The target is a TerB family tellurite resistance protein from Parabacteroides: MLKRDFILVQIEELTKVVLQIIMNRNTNAARHTPELIQTVYSSLKLDRPTLMTVQPEELIRQLDSDDNGGIPRLEIAVKTLIEESYLYPDEEQAMLQKAKTLLEYIQTHDNTFSLERVNMLDELERRIL

The starting antibody Fv, with its heavy (HC) and light (LC) chains each numbered sequentially: VH: QVQLQESGPGLVKPSETLSLTCTVSGFSISKRWWHWVRQAPGKGLEWLGVIHDSGKRYYNTPFTSRLTISVDTSKNQFSLKLSSVTAADTAVYYCARLNVLDAQHWGQGTLVTVSS VL: EIVLTQSPDFQSVTPKEKVTITCRASQSVVFLLHWYQQKPDQSPKLLIKHASELVSGIPSRFSGSGSGTDFTLTINSLEAEDAATYYCQQSFFGPPTFGQGTKLEIK

Here is the predicted structure of the unmutated complex.
């Protein structure tokens, strides 16, 4: 089996966690959102301060794990950051602006079109003041 | 309320260029992603491409050599041009905003027939 | 390109029955699979997003399930107004693609 099979499994599992965070929003289950966010960051060996301060190029390199998985992992981290922004109203705009910066970098450096990424950028434009 | 409306010629001759405009009302076209989708009679849906008002655009692989999508923010419009058309390009053409995280918006669709 | 294959292509159904439509992807799309309803001479209408999330304003008789490559749209207690063509659509990889459609007719 190739390293690509491992990254696909990891991306699938983390995507499920992010979708759970999204579906839980505005329900009683949202009380679990901080734990779910930490699960994603921990699985990526990442934290919010690093995500907020490190340049996109270096983040991709840190997340690559020698399997060319840096970009898809960064997308998961950005989705998580966007959902985390709902928990911190005073930091929301800074978090959304960083998410947009990261997605725009991915958009210019990934040759594969992603409707999901376009939809996230569209939503960020709505939320950023 | 947000409305999208396609306009343009309903009949185009083979080898010529199909040209359509989508007019958006009730919502600003700026800072958003706008899509074209088509549907041949009795067939399924086919995504053509997308544009952002910054000029960024992406086209579905079969159309990269023939398709141009453009935006005019002063008119709150975006447009489609498909060159060198054949009968296979006969379809209902939809403009759309395909965001699943927010409400989707589709035009009513306009039939374009490619015929001599 | 990710190919989505729906089954059946056509189904004639009786009101108040349960209807199940399937969509199979040529490779995993995780949960990034959406369901649309299209009535004659109308644009598509989003019913279900992310495999199982019901869109606001859509009747609760519609539900979705599945992940990876196999997905199901279910209509519990079919109503006459549900006669339409149904499409699955993936947004996971590359250009978005649609299934070929499943036409439901009443009676």
């Amino acid at each position: 089996m190739l390293k690509r099979d491992f990254i696909l499994v990891q991306i699938e599992e983390l995507t499920k966690v992010v979708l759970q965070i999204i579906m839980n929003r505005n329900t009683n289950a949202a009380r679990h959102t901080p734990e779910l966010i930490q699960t994603v960051y921990s699985s990526l060996k990442l934290d919010r301060p690093t995500l907020m301060t490190v340049q996109p190029e270096e983040l991709i390199r840190q997340l690559d794990s020698d399997d060319n998985g840096g970009i898809p992992r960064l997308e998961i981290a950005v989705k998580t950051l966007i959902e985390e922004s709902y928990l911190y109203p005073d930091e929301e705009q800074a978090m959304l602006q960083k998410a947009k910066t990261l997605l725009e970098y991915i958009q210019t450096h990934d040759n594969t079109f992603s409707l999901e990424r376009v939809n996230m950028l569209d939503e960020l434009e709505r939320r950023i003041l | 309320q947000v409305q999208l409306q396609e306009s343009g010629p309903g009949l185009v001759k083979p080898s010529e260029t199909l040209s359509l405009t989508c007019t958006v009302s009730g919502f600003s076209i700026s800072k958003r992603w706008w899509h074209w989708v088509r549907q041949a009679p009795g067939k399924g849906l086919e995504w053509l491409g997308v544009i952002h008002d910054s000029g960024k655009r992406y086209y579905n692989t079969p159309f990269t050599s023939r398709l141009t999508i453009s935006v005019d923010t002063s008119k709150n419009q975006f447009s489609l041009k498909l060159s060198s058309v054949t009968a296979a390009d006969t379809a209902v053409y939809y403009c759309a905003r395909l965001n699943v995280l927010d409400a989707q918006h589709w035009g009513q669709g306009t039939l374009v027939t490619v015929s001599s | 390109e990710i190919v989505l294959t729906q089954s059946p292509d056509f189904q004639s159904v009786t009101p108040k029955e349960k209807v199940t439509i399937t969509c199979r992807a040529s490779q995993s799309v995780v949960f990034l699979l959406h369901w649309y309803q299209q009535k004659p001479d109308q644009s598509p209408k989003l019913l279900i997003k992310h495999a199982s999330e019901l869109v606001s304003g859509i009747p609760s008789r519609f539900s979705g399930s599945g992940s990876g490559t196999d997905f199901t749209l279910t209509i519990n207690s079919l109503e006459a107004e549900d006669a339409a063509t149904y499409y699955c659509q993936q947004s996971f990889f590359g250009p978005p693609t649609f299934g070929q459609g499943t036409k439901l007719e009443i009676k």

Every structure and effect described here is a computed prediction, not a measurement.

Problem: Is pairing L to Y at HC position 98 with S to F at LC position 28 affinity-enhancing, affinity-reducing or affinity-neutral?

Solution: Affinity-neutral, by prediction, so neither is kept. The original residues only graze the target, whereas HC Y98 rests against target L115 and LC F28 against target L8. Extra contact need not mean a better design.

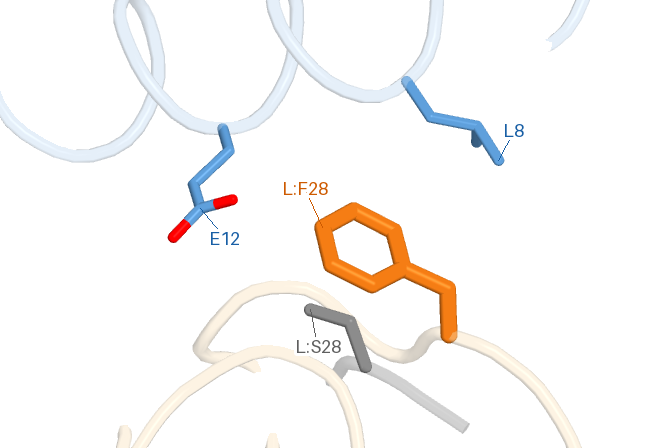
S to F at LC position 28 near target L8 and E12, with the old side chain gray, the new one orange and target residues blue. Dashes in these pictures mark polar contacts in a single prediction; the text follows the consensus of the predictions, so the two can differ.

Problem: True or false: W to Y at HC position 33, with G to V at LC position 94, strengthens binding?

Solution: False; predicted binding gets weaker. HC W33 covers target V118, L121 and D122, while LC G94 shares a backbone hydrogen bond with target F113. The variant cannot be placed reliably, and either mutation could be responsible.

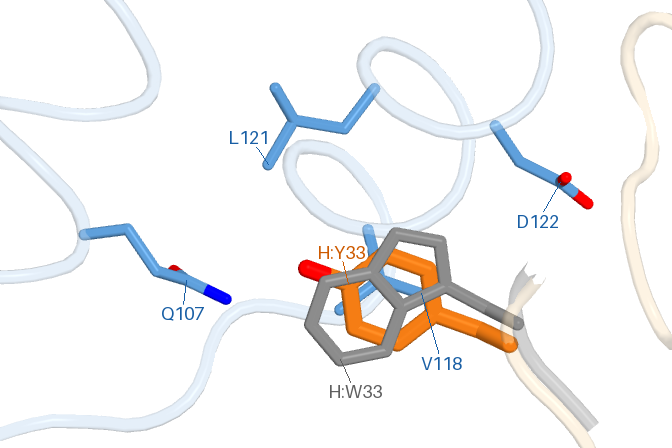
W to Y at HC position 33, with target Q107, V118, L121 and D122.

Problem: How does G to N at LC position 94 affect the bound state?

Solution: The modelled bound state is destabilised. No dependable structure emerges, but this lone mutation suggests that CDR-L3 needs glycine's small size or flexibility to meet the backbone of target F113.

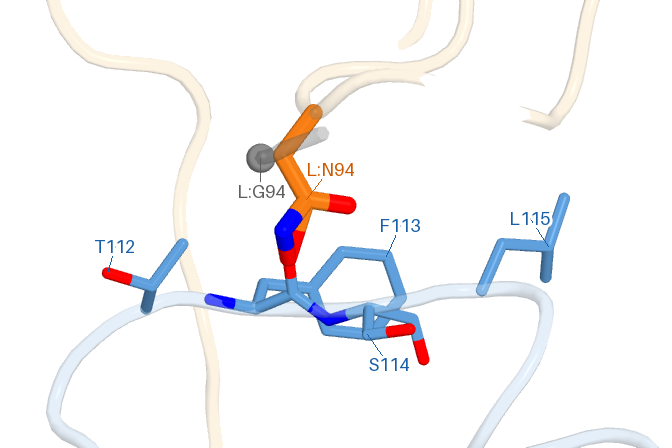
G to N at LC position 94, beside target T112 through L115.

Problem: Does D to G at HC position 102, with F to E at LC position 93, strengthen or weaken the complex?

Solution: It is predicted to weaken it. Removing HC D102 should relieve repulsion from target E123, but LC F93 gives up the ring that lies against target T112. That loss, or a looser CDR-H3, may dominate, though the new arrangement is uncertain.

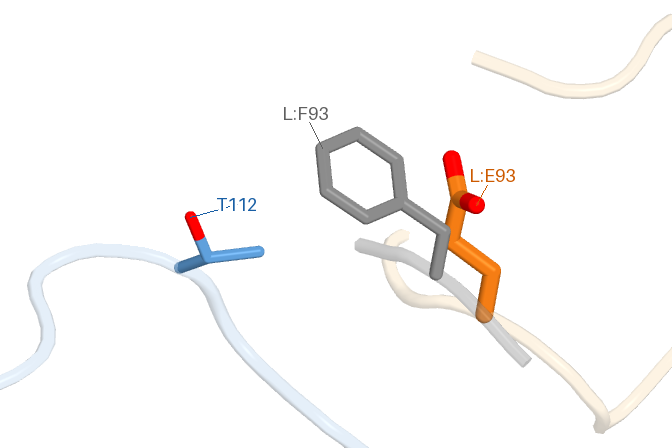
F to E at LC position 93, beside target T112.

Problem: Does S to A at LC position 28, with P to E at LC position 95, enhance affinity, reduce it or leave it alone?

Solution: It reduces predicted affinity. LC S28 only brushes target E12, as LC P95 does target F113, so contacts explain little, and the variant's placement is unclear. Proline may hold CDR-L3 in shape.

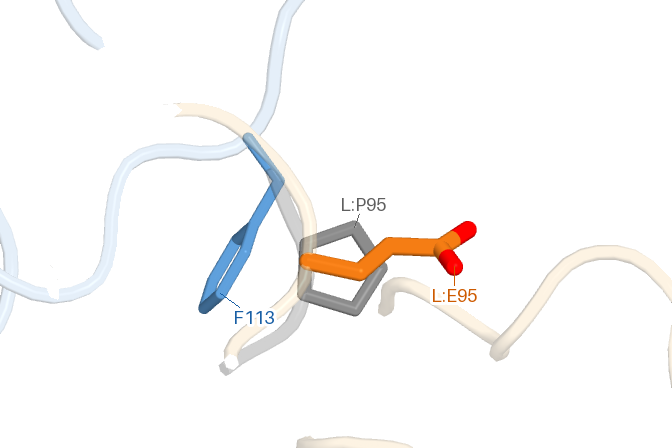
P to E at LC position 95, beside target F113.

Problem: True or false: N to H at HC position 99, with S to M at LC position 91, strengthens binding?

Solution: False; binding is expected to weaken. HC N99 skims target N119, D122 and E123, and LC S91 sits against target L115. Larger side chains may crowd these spots, but there is no trustworthy structure to confirm it.

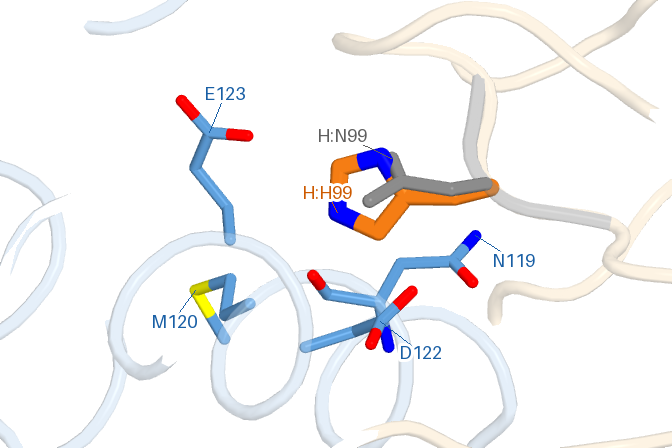
N to H at HC position 99, overlaid on the earlier design's pose, with target N119, M120, D122 and E123.

Problem: What do W to K at HC position 33 and S to W at LC position 91 do to the bound state?

Solution: They destabilise it in the prediction, leaving its geometry uncertain. Lysine probably cannot replace a broad ring over target V118 and L121, while tryptophan may be too bulky beside target L115. The start remains the best design so far.

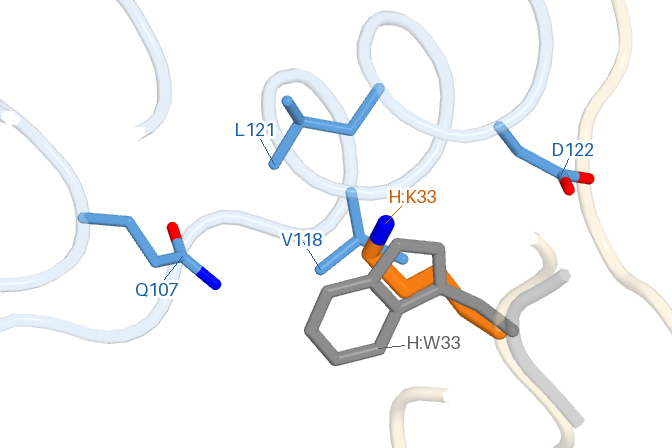
W to K at HC position 33, overlaid on the earlier design's pose, with target Q107, V118, L121 and D122.

Problem: Does D to S at HC position 102, with L to N at LC position 32, strengthen or weaken the complex?

Solution: It greatly strengthens the modelled complex, and both mutations carry forward. HC S102 removes a negative charge near target E123, and LC N32 offers target E116 a polar neighbour in place of a greasy one. Both plausibly suit this acidic surface, so neither gets sole credit. Elsewhere, HC R32 now meets target R126, HC N99 settles against target N119, and HC H52 hydrogen-bonds to target E125.

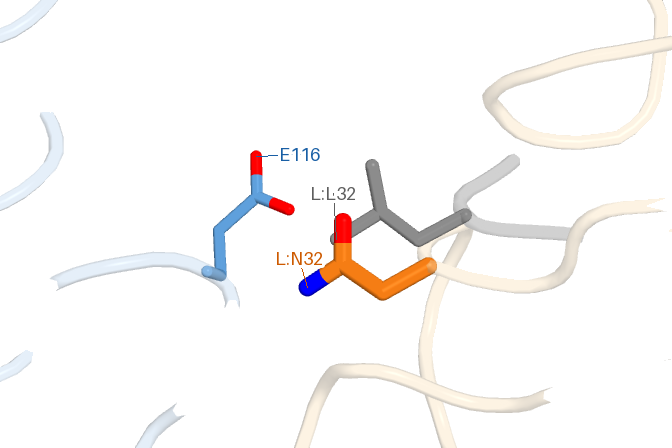
L to N at LC position 32, beside target E116.

Problem: Is combining S to F at LC position 91 with P to W at LC position 95 affinity-enhancing, affinity-reducing or affinity-neutral?

Solution: Sharply affinity-reducing, by prediction. In the best design so far, LC S91 touches target L115 and hydrogen-bonds to target E116 through both backbone and side chain. The variant has no reliable placement; the lost hydroxyl or the added bulk in CDR-L3 could be why.

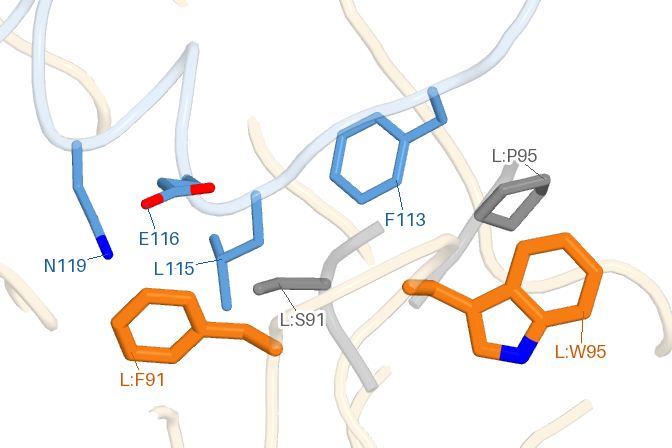
S to F at LC position 91 and P to W at LC position 95, with target F113, L115, E116 and N119.

Problem: True or false: R to K at HC position 57 strengthens binding?

Solution: False; computed binding is essentially unchanged, and arginine stays. The swap preserves a positive charge in CDR-H2, and neither side chain consistently reaches the target.

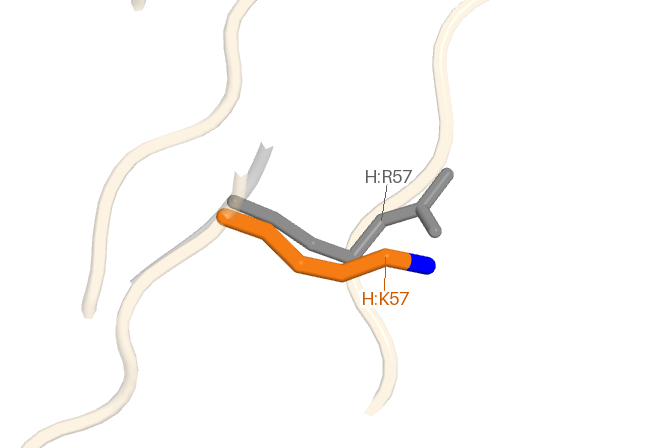
R to K at HC position 57, with no target residue close enough to draw.

Problem: How would you characterise the impact on the bound state of R to L at HC position 32 with S to G at HC position 102?

Solution: The modelled bound state is strongly destabilised. HC R32 lies against target R126, and HC S102 lightly touches target E123. Losing the arginine contact or loosening CDR-H3 could be to blame, but the new geometry is unresolved.

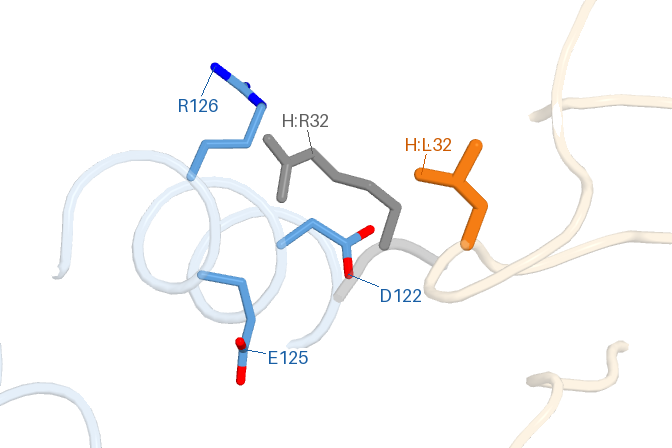
R to L at HC position 32, with target D122, E125 and R126.

Problem: Does K to Q at HC position 56, with L to I at HC position 101, strengthen or weaken the complex?

Solution: It strengthens the predicted complex, and both are kept. HC Q56 just reaches target Q107, where lysine made no lasting contact. HC I101 meets target N119, M120 and E123 as leucine did, while HC N99 loses its hold on target N119. These contacts do not readily explain the gain.

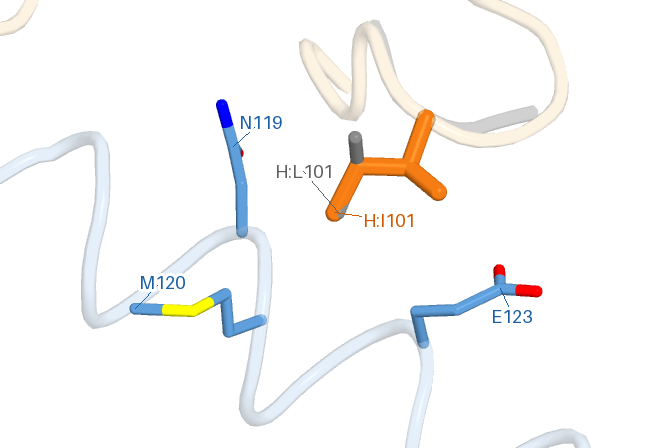
L to I at HC position 101, with target N119, M120 and E123.

Problem: Is S to L at LC position 52 affinity-enhancing, affinity-reducing or affinity-neutral?

Solution: Affinity-enhancing in the prediction, making this the best design so far. Serine has no regular partner, but leucine grazes target M23, and neighbouring LC E53 now leans on that methionine. CDR-L2 may thus cover a hydrophobic side chain more fully.

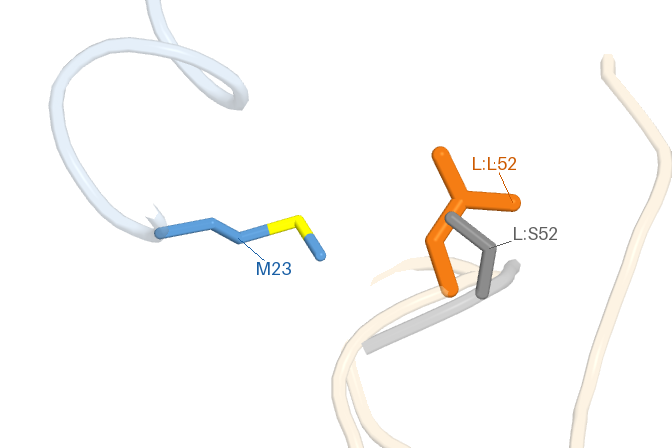
S to L at LC position 52, beside target M23.

Problem: True or false: S to A at HC position 30, with I to L at HC position 101, strengthens binding?

Solution: False; predicted binding hardly moves, so neither is kept. HC position 30 makes no consistent contact either way, and HC L101 keeps isoleucine's partners. HC N99 regains a hydrogen bond to the backbone of target N119, while HC S102 loses one to target E123. This hints, without proof, that HC Q56 mattered more than HC I101 in the earlier pair.

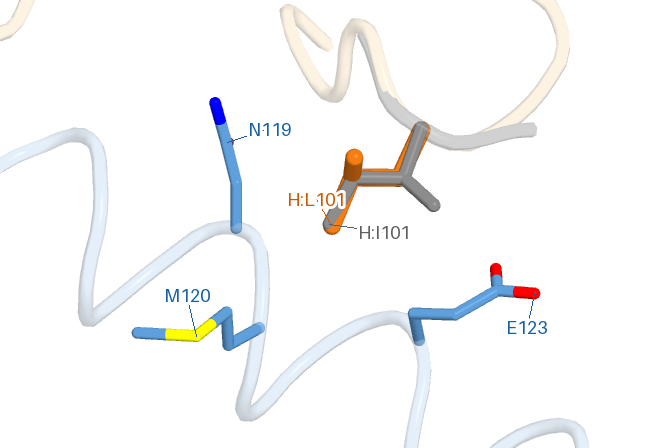
I to L at HC position 101, with target N119, M120 and E123.

Problem: How does G to K at LC position 94 affect the bound state?

Solution: The computed bound state is severely destabilised. Lysine rests against target F113, but the backbone hydrogen bond disappears. LC F93 also loses its packing against target T112, as does HC N99 against target D122. As with asparagine and valine, a side chain here seems to disturb the loop's fit.

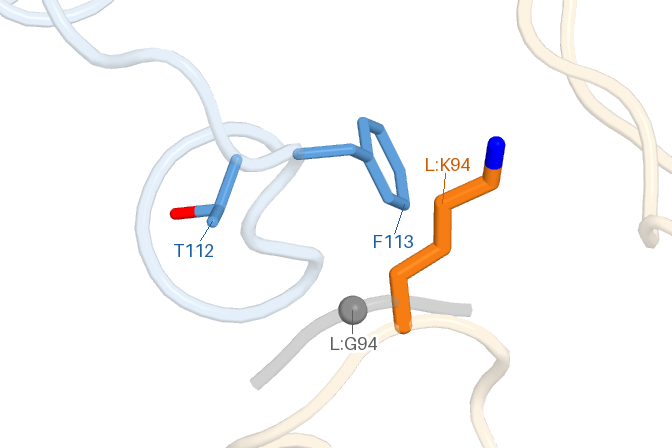
G to K at LC position 94, with target T112 and F113.

The best design overall, predicted to bind far better than the start, carries HC Q56, I101 and S102 with LC N32 and L52: VH: QVQLQESGPGLVKPSETLSLTCTVSGFSISKRWWHWVRQAPGKGLEWLGVIHDSGQRYYNTPFTSRLTISVDTSKNQFSLKLSSVTAADTAVYYCARLNVISAQHWGQGTLVTVSS VL: EIVLTQSPDFQSVTPKEKVTITCRASQSVVFNLHWYQQKPDQSPKLLIKHALELVSGIPSRFSGSGSGTDFTLTINSLEAEDAATYYCQQSFFGPPTFGQGTKLEIK

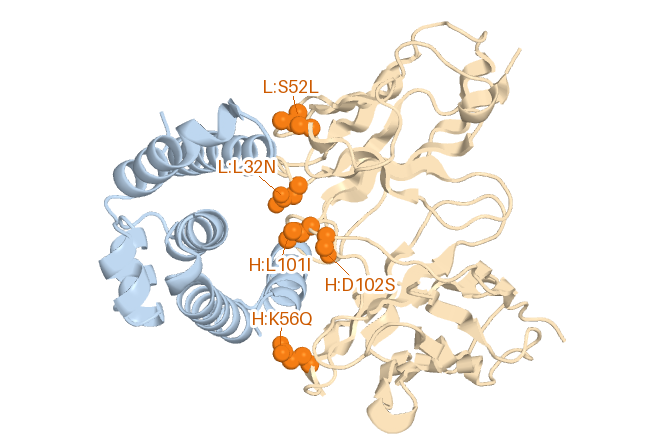
The final complex, with the target pale blue, the binder pale orange and side chains that differ from the start as orange spheres.

What does this target want? Around target T112 to E116, the predictions favor a closely fitted CDR-L3, with glycine at LC 94 and a small polar serine at LC 91 supplying hydrogen bonds. HC W47, V50 and Y58 and LC P96 give target F113 a hydrophobic surround. Further along, aromatic HC W33 covers target V118, and positive HC R97 forms a salt bridge with target D122.

Beside acidic target E116 and E123, they favor neutral polar residues at LC 32 and HC 102. Leucine or isoleucine suits HC 101 against target M120, leucine suits LC 52 near target M23, and glutamine may help at HC 56.

The clearest thing to avoid is a side chain at LC 94. Paired mutations also caution, less directly, against bulk at LC 91, an acid or glycine at HC 102, and replacing HC R32, HC W33, LC F93 or LC P95.